User: The target is a peptidoglycan-binding domain-containing protein from Micrococcaceae, possibly just one domain of it: MRFSRSLATALTLGLSLATMGTAANAAPPPTTAASAVALTIQHCNAGETYQYPNGQQLYFPVYKGNGIYTRSCLLTQGDKGIAVRFLQRAMNKCHGQNIEEDGDFGPRTLAALRATQARHAPRIEVGDTYGPRTGRTIGWATSTSMVTGADSYKHCQMIGI

The starting design is a 63-residue minibinder: EIGYKRFDRLFYEFIEEYGIPDSLEEARELMAEFLEKKGVNLSPEQKEHLIQDMLVELYYYAN

The predicted pose of the binder on its target:
């Protein structure tokens, strides 16, 4: 059983209105109210942890609703909260940015996100939205990033599956 | 509750069993069947939210 181009057809409809190649991070457009298969991607509204055996923890955005936690969520300009703060920290600590970690996704956070995505090209397309591909590709800051003389990339880790 | 680790595991187990479905409509039906077979202890409303989240993940997985 293989995906036909039916999923690509849905993307084509979305792409006809969108320019600038950010489909990998962008939510599909909402369809008519009658469609049971319209995709609705939620914005990240919480944070979660990944614990390493040595006691270090890293923190990352999730969507938390209806008893379900997922990393498949978005952050974009206008968003606020702990999820945004965790993204800002990761970009500063791990991706060479120097922005305020205020939990407010403003223009400076957007510029930092675009720079972070560019450092991981072509695995991530540069855009205006943090999304599932960005979150699964970038490194995240640990709570004790100076542990045990490790170099800087040992203090910044991708989230495991 | 379905934490993020179990969500990821469910999604990849779905892909292993069903592959990438031909359409979102087919994927939704197969995901419902899959979750029933797995015996996920969720209300019907929660299952619908889980399926929506899995469809989003599938979208980014396939593209």
């Amino acid at each position: 059983m293989r995906f036909s181009r039916s999923l690509a057809t849905a993307l084509t409809l979305g792409l006809s209105l969108a320019t600038m190649g950010t489909a990998a991070n962008a939510a599909p457009p909402p369809t008519t109210a009658a469609s049971a298969v319209a995709l609705t991607i939620q914005h990240c509204n919480a944070g979660e942890t990944y614990q390493y055996p040595n006691g270090q923890q890293l923190y990352f955005p999730v969507y938390k609703g209806n008893g379900i936690y997922t990393r498949s969520c978005l952050l974009t300009q206008g968003d606020k909260g702990i999820a945004v703060r965790f993204l800002q920290r990761a970009m500063n600590k791990c991706h060479g940015q120097n922005i305020e970690e205020d939990g407010d996704f403003g223009p400076r956070t957007l510029a930092a996100l675009r720079a972070t995505q560019a450092r991981h090209a072509p695995r991530i397309e540069v855009g205006d939205t943090y999304g599932p591909r960005t979150g699964r590709t970038i490194g995240w800051a640990t709570s004790t990033s100076m542990v045990t003389g490790a170099d800087s990339y040992k203090h910044c880790q991708m989230i495991g599956i | 509750e379905i934490g993020y680790k179990r969500f990821d595991r469910l999604f990849y187990e779905f892909i292993e069993e069903y592959g990438i479905p031909d359409s979102l409509e087919e994927a939704r039906e197969l995901m419902a069947e899959f979750l029933e077979k797995k015996g996920v202890n969720l209300s019907p409303e929660q299952k619908e939210h889980l399926i929506q989240d899995m469809l989003v993940e599938l979208y980014y997985y396939a593209n």

How does it sit?

Expert: The structures and binding effects described here are plausible, but all are computed rather than measured. The binder's opening loop pairs its backbone with target Gly67 and Tyr69, and helix 1 lies against the target's strands. Helix 3 runs from target Asn66 and Ile68 past Leu39 and Ile41 to Pro132 and Arg133.

User: What happens on mutating the binder's glutamate 1 to aspartate and tyrosine 4 to lysine?

Expert: Predicted binding is reduced. Binder Glu1 rests on target Gly67 and Tyr69, while binder Tyr4 meets target Glu48, Phe60 and Tyr69. The mutant cannot be placed reliably. Lost aromatic packing is a possible cause, though either mutation could be responsible.

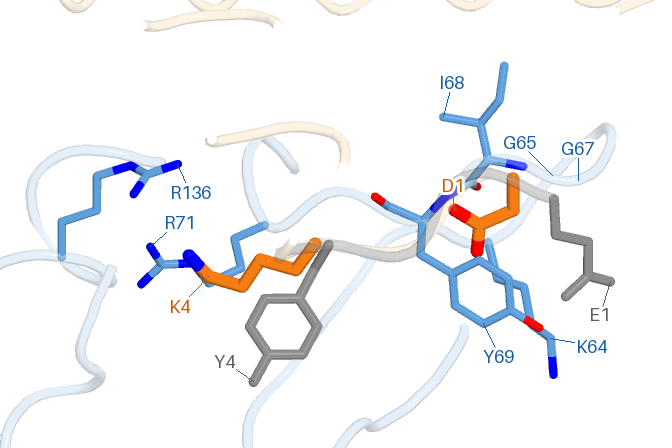
Tyrosine 4 to lysine and glutamate 1 to aspartate, overlaid on the earlier pose, with old side chains gray, new ones orange and target residues, including Tyr69 and Arg71, blue. In every panel, a dashed line is a polar contact in that particular model; a bond that most other predictions lack is treated as absent in the text.

User: Isoleucine 2 to phenylalanine, with aspartate 22 to serine?

Expert: This mutant ranks lower, with no dependable binding geometry. Binder Ile2 makes the backbone pairing and touches target Ile68, whereas binder Asp22 has no steady partner. A bulky ring might disturb the pairing, but its effect is not isolated.

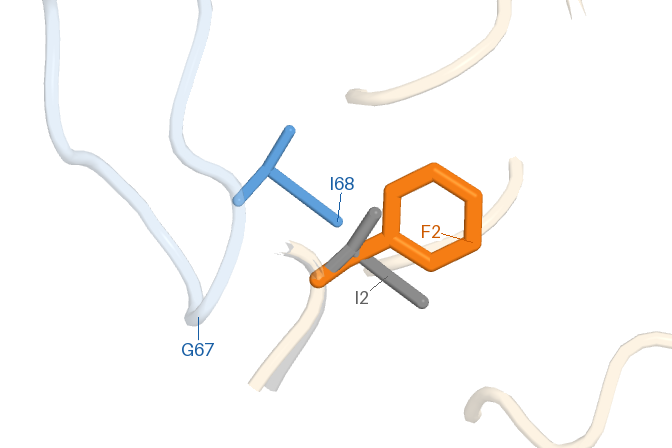
Isoleucine 2 to phenylalanine, beside target Gly67 and Ile68.

User: Tyrosine 59 to leucine?

Expert: The calculation disfavors it. Tyr59, on binder helix 3, lies against target Leu39. Leucine may lack the reach to replace the ring, although the mutant's placement is uncertain.

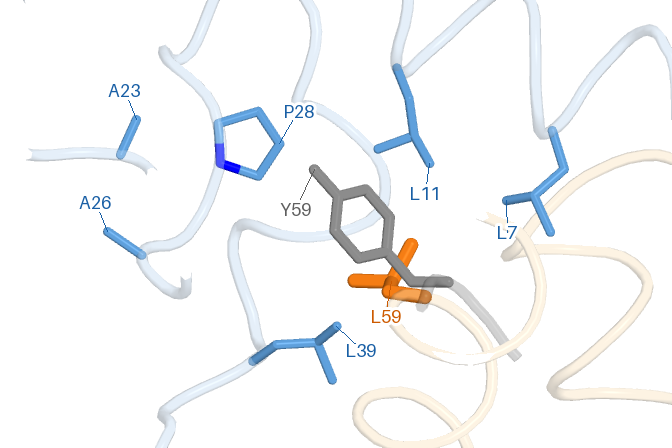
Tyrosine 59 to leucine, near target Pro28 and Leu39.

User: Phenylalanine 7 to histidine, with asparagine 63 to glutamine?

Expert: The pair is predicted to destabilize the complex. Binder Phe7 covers target Thr70, and binder Asn63 has a backbone hydrogen bond to target Arg133. No clear pose emerges; a more polar ring at position 7 may contribute.

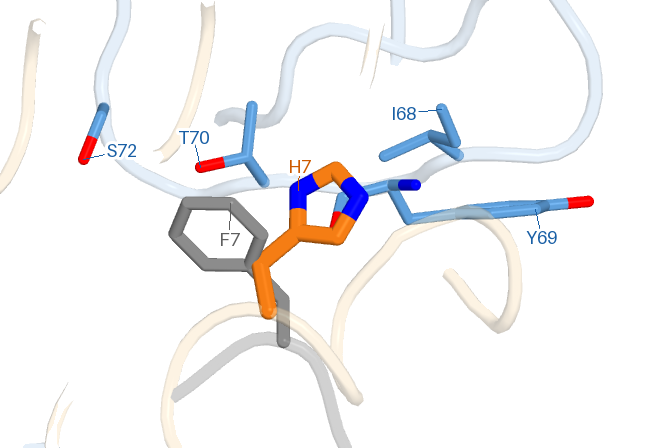
Phenylalanine 7 to histidine, overlaid on the earlier pose near target Ile68 and Thr70.

User: Glutamate 1 to serine, with lysine 5 to arginine?

Expert: It ranks below the baseline. Binder Glu1 leans on target Gly67 and Tyr69, and binder Lys5 on target Tyr50. Serine shortens one side chain and arginine broadens the other's tip, but without a trustworthy pose the cause stays open.

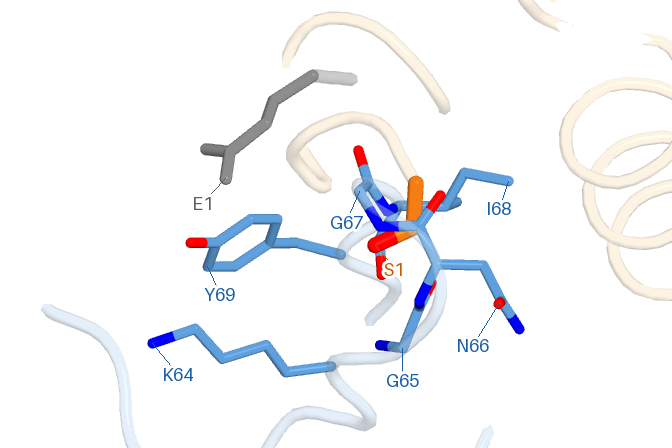
Glutamate 1 to serine, overlaid on the earlier pose near target Gly67 and Tyr69.

User: Proline 21 to valine, with tyrosine 60 to asparagine?

Expert: Predicted binding is reduced, and the new contacts are uncertain. Binder Tyr60 covers target Ile41 and Pro132, a nonpolar patch that small, polar asparagine probably suits poorly. Binder Pro21 has no consistent contact, though replacing it could loosen its loop.

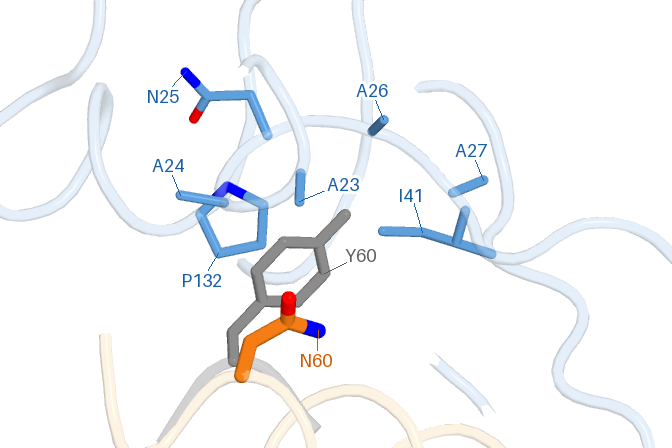
Tyrosine 60 to asparagine, overlaid on the earlier pose near target Ile41 and Pro132.

User: Isoleucine 20 to valine, with tyrosine 60 to phenylalanine?

Expert: Predicted binding is improved, and both mutations enter the baseline. Binder Phe60 keeps target Ile41 and Pro132 and adds Leu74, suggesting that this patch prefers a ring without a hydroxyl. Binder Glu57 also settles against target Ser72. Val20, in a binder loop, only grazes target Arg2, but its share cannot be separated.

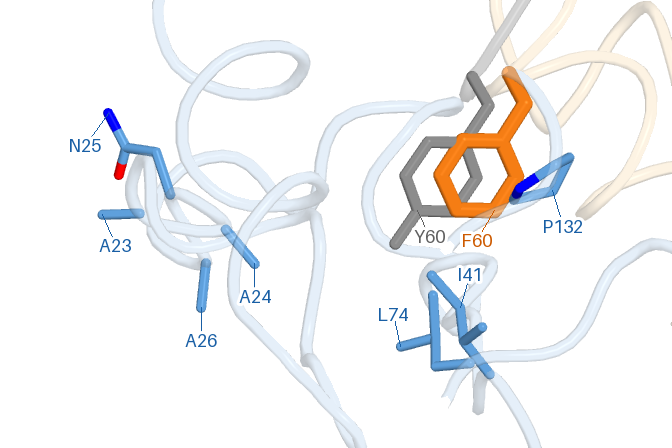
Tyrosine 60 to phenylalanine, with target Ile41, Leu74 and Pro132.

User: Leucine 55 to tyrosine?

Expert: This one is disfavored. Leu55, on binder helix 3, sits against target Leu39. Tyrosine may be too bulky there, though no reliable pose shows it.

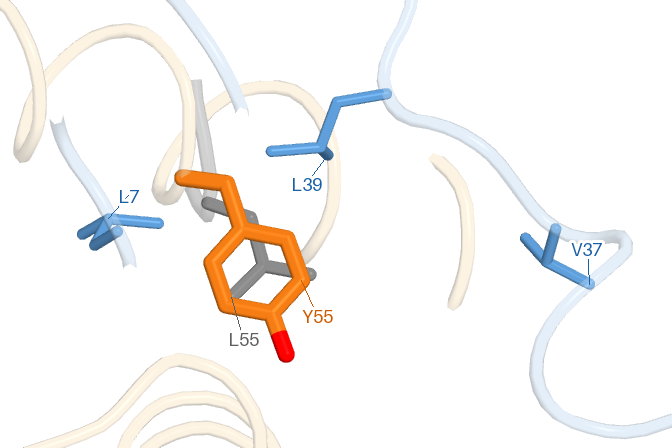
Leucine 55 to tyrosine, near target Val37 and Leu39.

User: Serine 23 to threonine, with glutamine 52 to histidine?

Expert: The mutant ranks higher and becomes the baseline. Binder Gln52 only brushes target Ala38 and Leu39, whereas histidine lies on Leu39 and hydrogen-bonds to the target's Thr40 backbone. Binder Thr23 has no steady contact, so histidine is the likelier contributor, though unproven. Elsewhere, binder Asp53 gains a hydrogen bond to target Gln42, while binder Tyr59 leaves target Leu39.

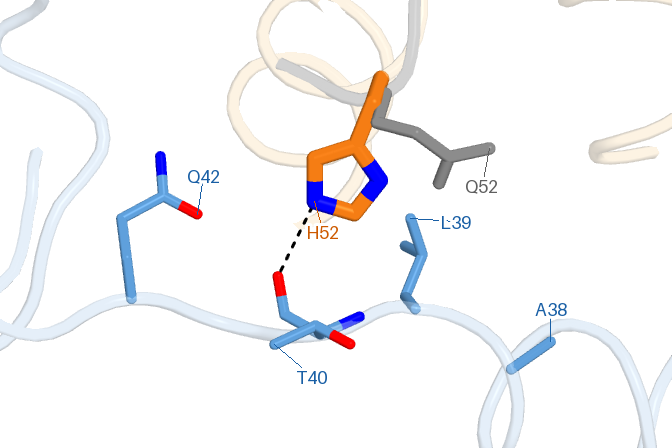
Glutamine 52 to histidine, with target Leu39 and Thr40.

User: Asparagine 63 to tyrosine?

Expert: It is predicted to destabilize the complex. The binder's terminal residue goes from grazing target Arg133 to making a backbone hydrogen bond with it. However, the pose shifts and binder Asp53 loses its bond to target Gln42, so the rearrangement may cost more than it gains.

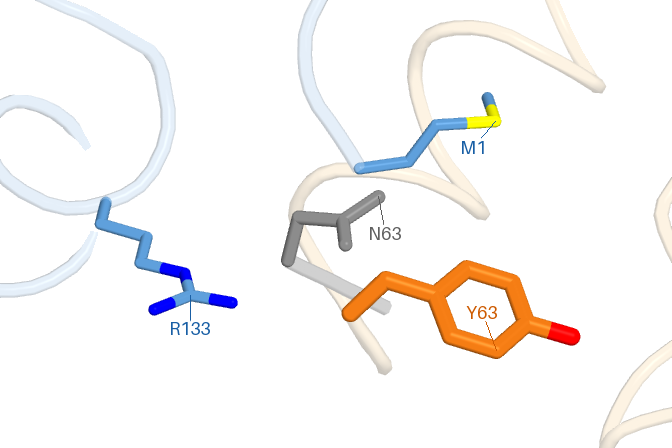
Asparagine 63 to tyrosine, near target Met1 and Arg133.

User: Glycine 3 to aspartate, with phenylalanine 60 to tryptophan?

Expert: Predicted binding is greatly reduced, with no convincing placement. Tryptophan may overfill the patch of target Ile41, Leu74 and Pro132. Equally, aspartate could strain the binder's opening loop, where Gly3 skims target Tyr69.

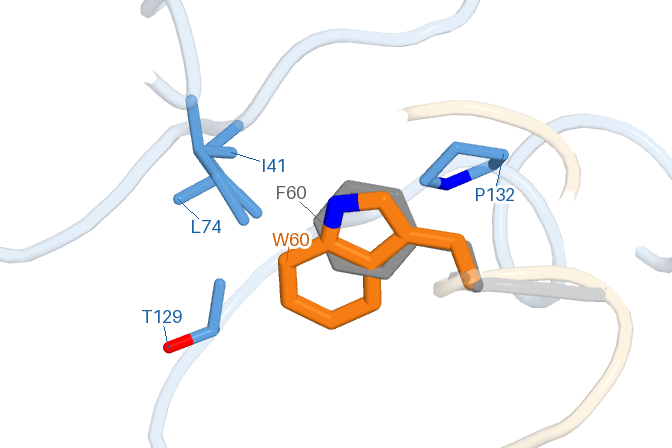
Phenylalanine 60 to tryptophan, overlaid on the earlier pose near target Ile41, Leu74 and Pro132.

User: Phenylalanine 7 to serine, with histidine 49 to asparagine?

Expert: The calculation strongly disfavors this pair. The binder loses two rings, Phe7 from target Thr70 and His49 from target Asn66. Smaller polar groups probably cover less surface, but their contacts are unresolved.

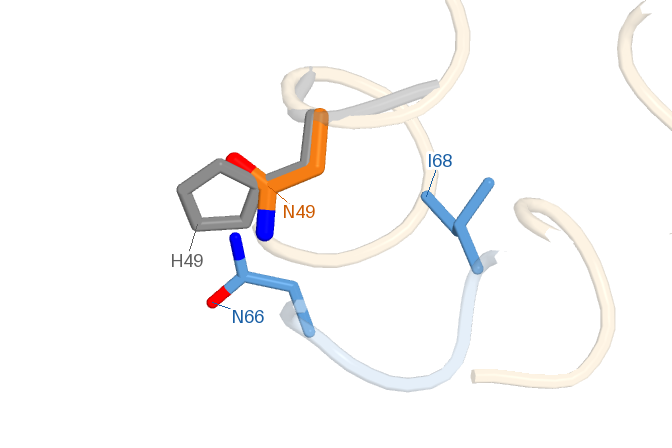
Histidine 49 to asparagine, overlaid on the earlier pose near target Asn66 and Ile68.

User: Tyrosine 61 to aspartate?

Expert: It ranks lower. Binder Tyr61 hardly reaches target Arg133, while aspartate forms salt bridges with target Arg5 and Arg133. These come in a different pose, and apparently do not make up for leaving the old arrangement.

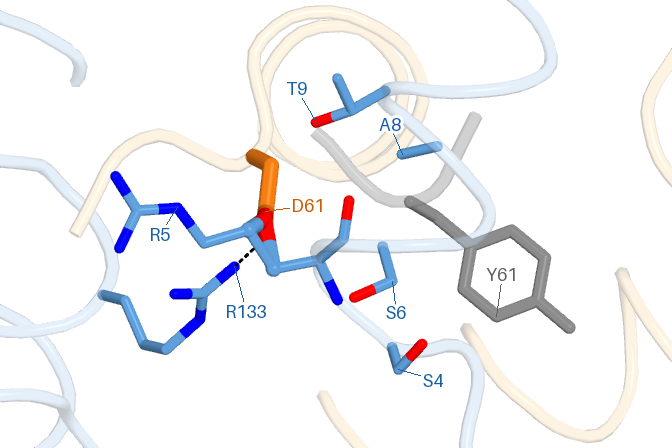
Tyrosine 61 to aspartate near target Arg5 and Arg133, with the old binder overlaid on the new pose.

User: Valine 56 to threonine?

Expert: This is predicted to destabilize the complex severely. Binder Val56 nestles against target Ile41 and Ser72. Threonine has nearly the same shape but trades a methyl for a hydroxyl. No firm pose results, and the cost of burying a polar group is a likely reason.

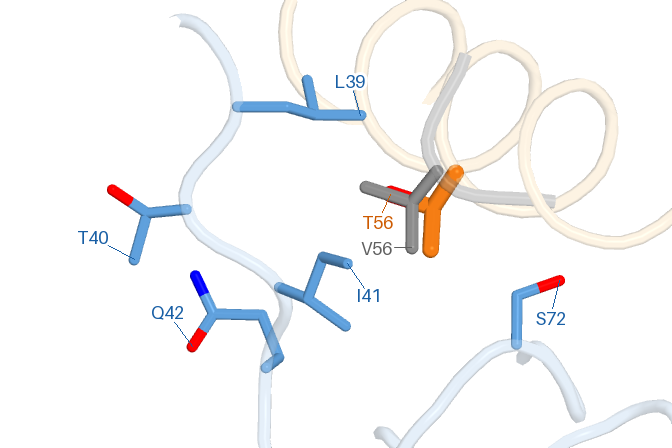
Valine 56 to threonine, with target Ile41 and Ser72.

User: Phenylalanine 7 to asparagine?

Expert: The mutant ranks far lower and cannot be positioned with confidence. Here the ring over target Thr70 is the only thing changed. In line with the histidine and serine mutants, binder position 7 seems to need a large nonpolar side chain.

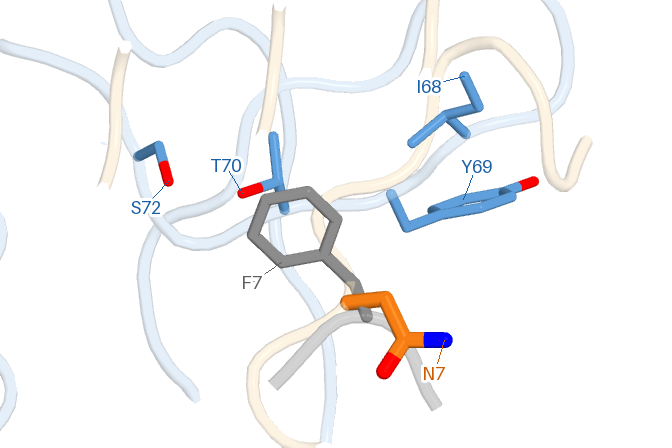
Phenylalanine 7 to asparagine, overlaid on the earlier pose near target Ile68 and Thr70.

User: Aspartate 53 to leucine?

Expert: Predicted binding is greatly improved, and leucine joins the baseline. Binder Asp53 hydrogen-bonds to target Gln42 and touches Thr70. Leucine gives up that bond but fits among target Gln42, Tyr63, Ile68 and Thr70. Binder His49 also gains target Tyr63 and Ile68, although binder Val56 leaves target Ser72. This partly nonpolar site probably accepts a hydrocarbon much more readily than a buried charge.

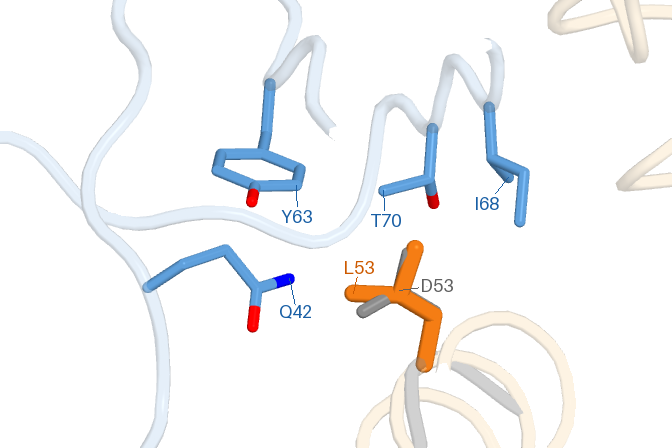
Aspartate 53 to leucine among target Gln42, Tyr63, Ile68 and Thr70, with the old binder overlaid on the new pose.

User: Glutamate 57 to glutamine?

Expert: It is predicted to stabilize the complex, and is carried forward. Binder Gln57 keeps the hydrogen bond and packing with target Ser72, but the salt bridge to target Arg136 disappears and the pose shifts. The contacts alone do not explain the gain; perhaps a neutral amide is easier to bury.

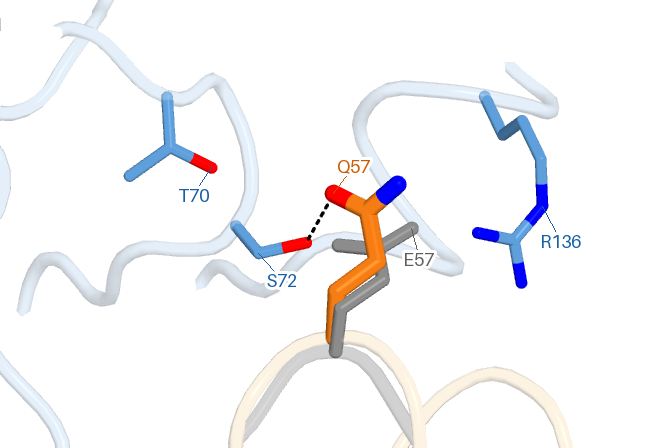
Glutamate 57 to glutamine, with target Ser72 and Arg136.

User: Threonine 23 to glutamate?

Expert: Predicted binding is essentially unchanged, so the baseline keeps threonine. This binder loop position goes from no steady contact to brushing target Thr31, and binder Tyr12 picks up target Ile161. Both contacts seem peripheral.

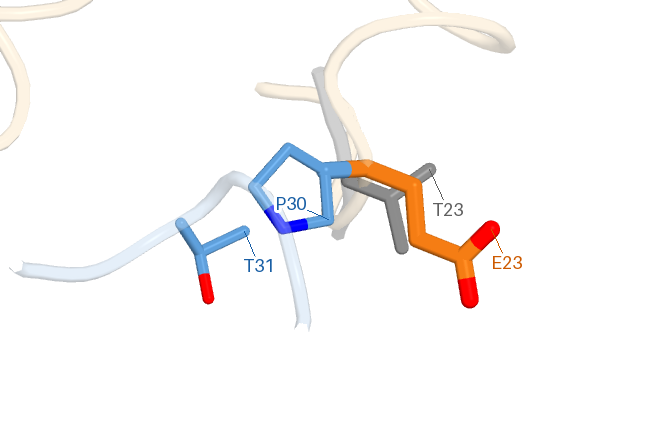
Threonine 23 to glutamate, near target Pro30 and Thr31.

User: Aspartate 8 to glutamate, with leucine 55 to lysine?

Expert: The pair is heavily disfavored, leaving no credible pose. Binder Asp8 forms a salt bridge with target Arg71, which a longer side chain might misalign. Lysine introduces a charge where binder Leu55 lightly touches nonpolar target Leu39. Either could be responsible.

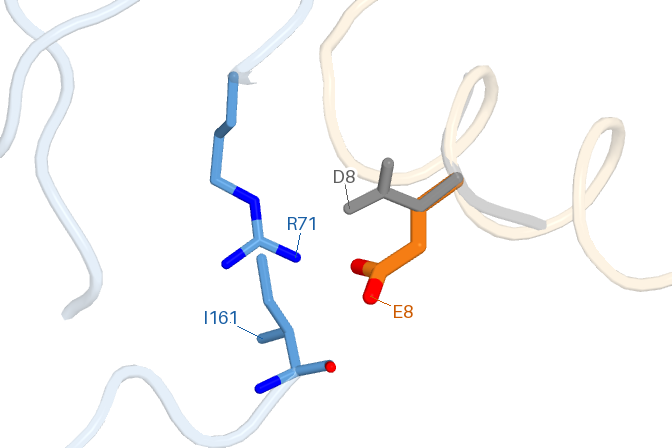
Aspartate 8 to glutamate, overlaid on the earlier pose near target Arg71 and Ile161.

User: Which design ranks highest overall?

Expert: It combines Val20, Thr23, His52, Leu53, Gln57 and Phe60, ranks far above the start and has a confidently predicted interface: EIGYKRFDRLFYEFIEEYGVPDTLEEARELMAEFLEKKGVNLSPEQKEHLIHLMLVQLYFYAN

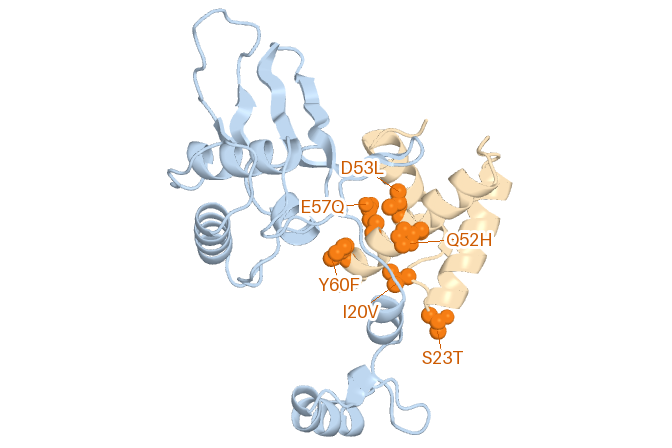
The whole final complex, with the target pale blue, the binder pale orange and side chains that differ from the start as orange spheres.

User: What does this target want from a binder?

Expert: The predictions favor nonpolar packing bordered by hydrogen bonds. At the binder's N-terminal end, that means Ile2 pairing its backbone with target Gly67 and Tyr69, an aromatic Tyr4 on target Phe60 and Tyr69, a nonpolar Phe7 on target Ile68 and Thr70, and an acidic Asp8 facing target Arg71. Of these, only position 7 is varied alone.

Along binder helix 3, they favor leucine at 53 against target Tyr63 and Ile68, valine at 56 and tyrosine at 59 against target Ile41, and phenylalanine at 60 on target Ile41, Leu74 and Pro132. Binder His49, His52 and Gln57 supply hydrogen bonds to target Tyr63, the Thr40 backbone and Ser72, respectively.

They disfavor polar side chains at binder positions 7 and 56, acidic ones at 53 and 57, tyrosine at 55 and, less certainly, asparagine or tryptophan at 60. Extra salt bridges do not by themselves improve predicted binding.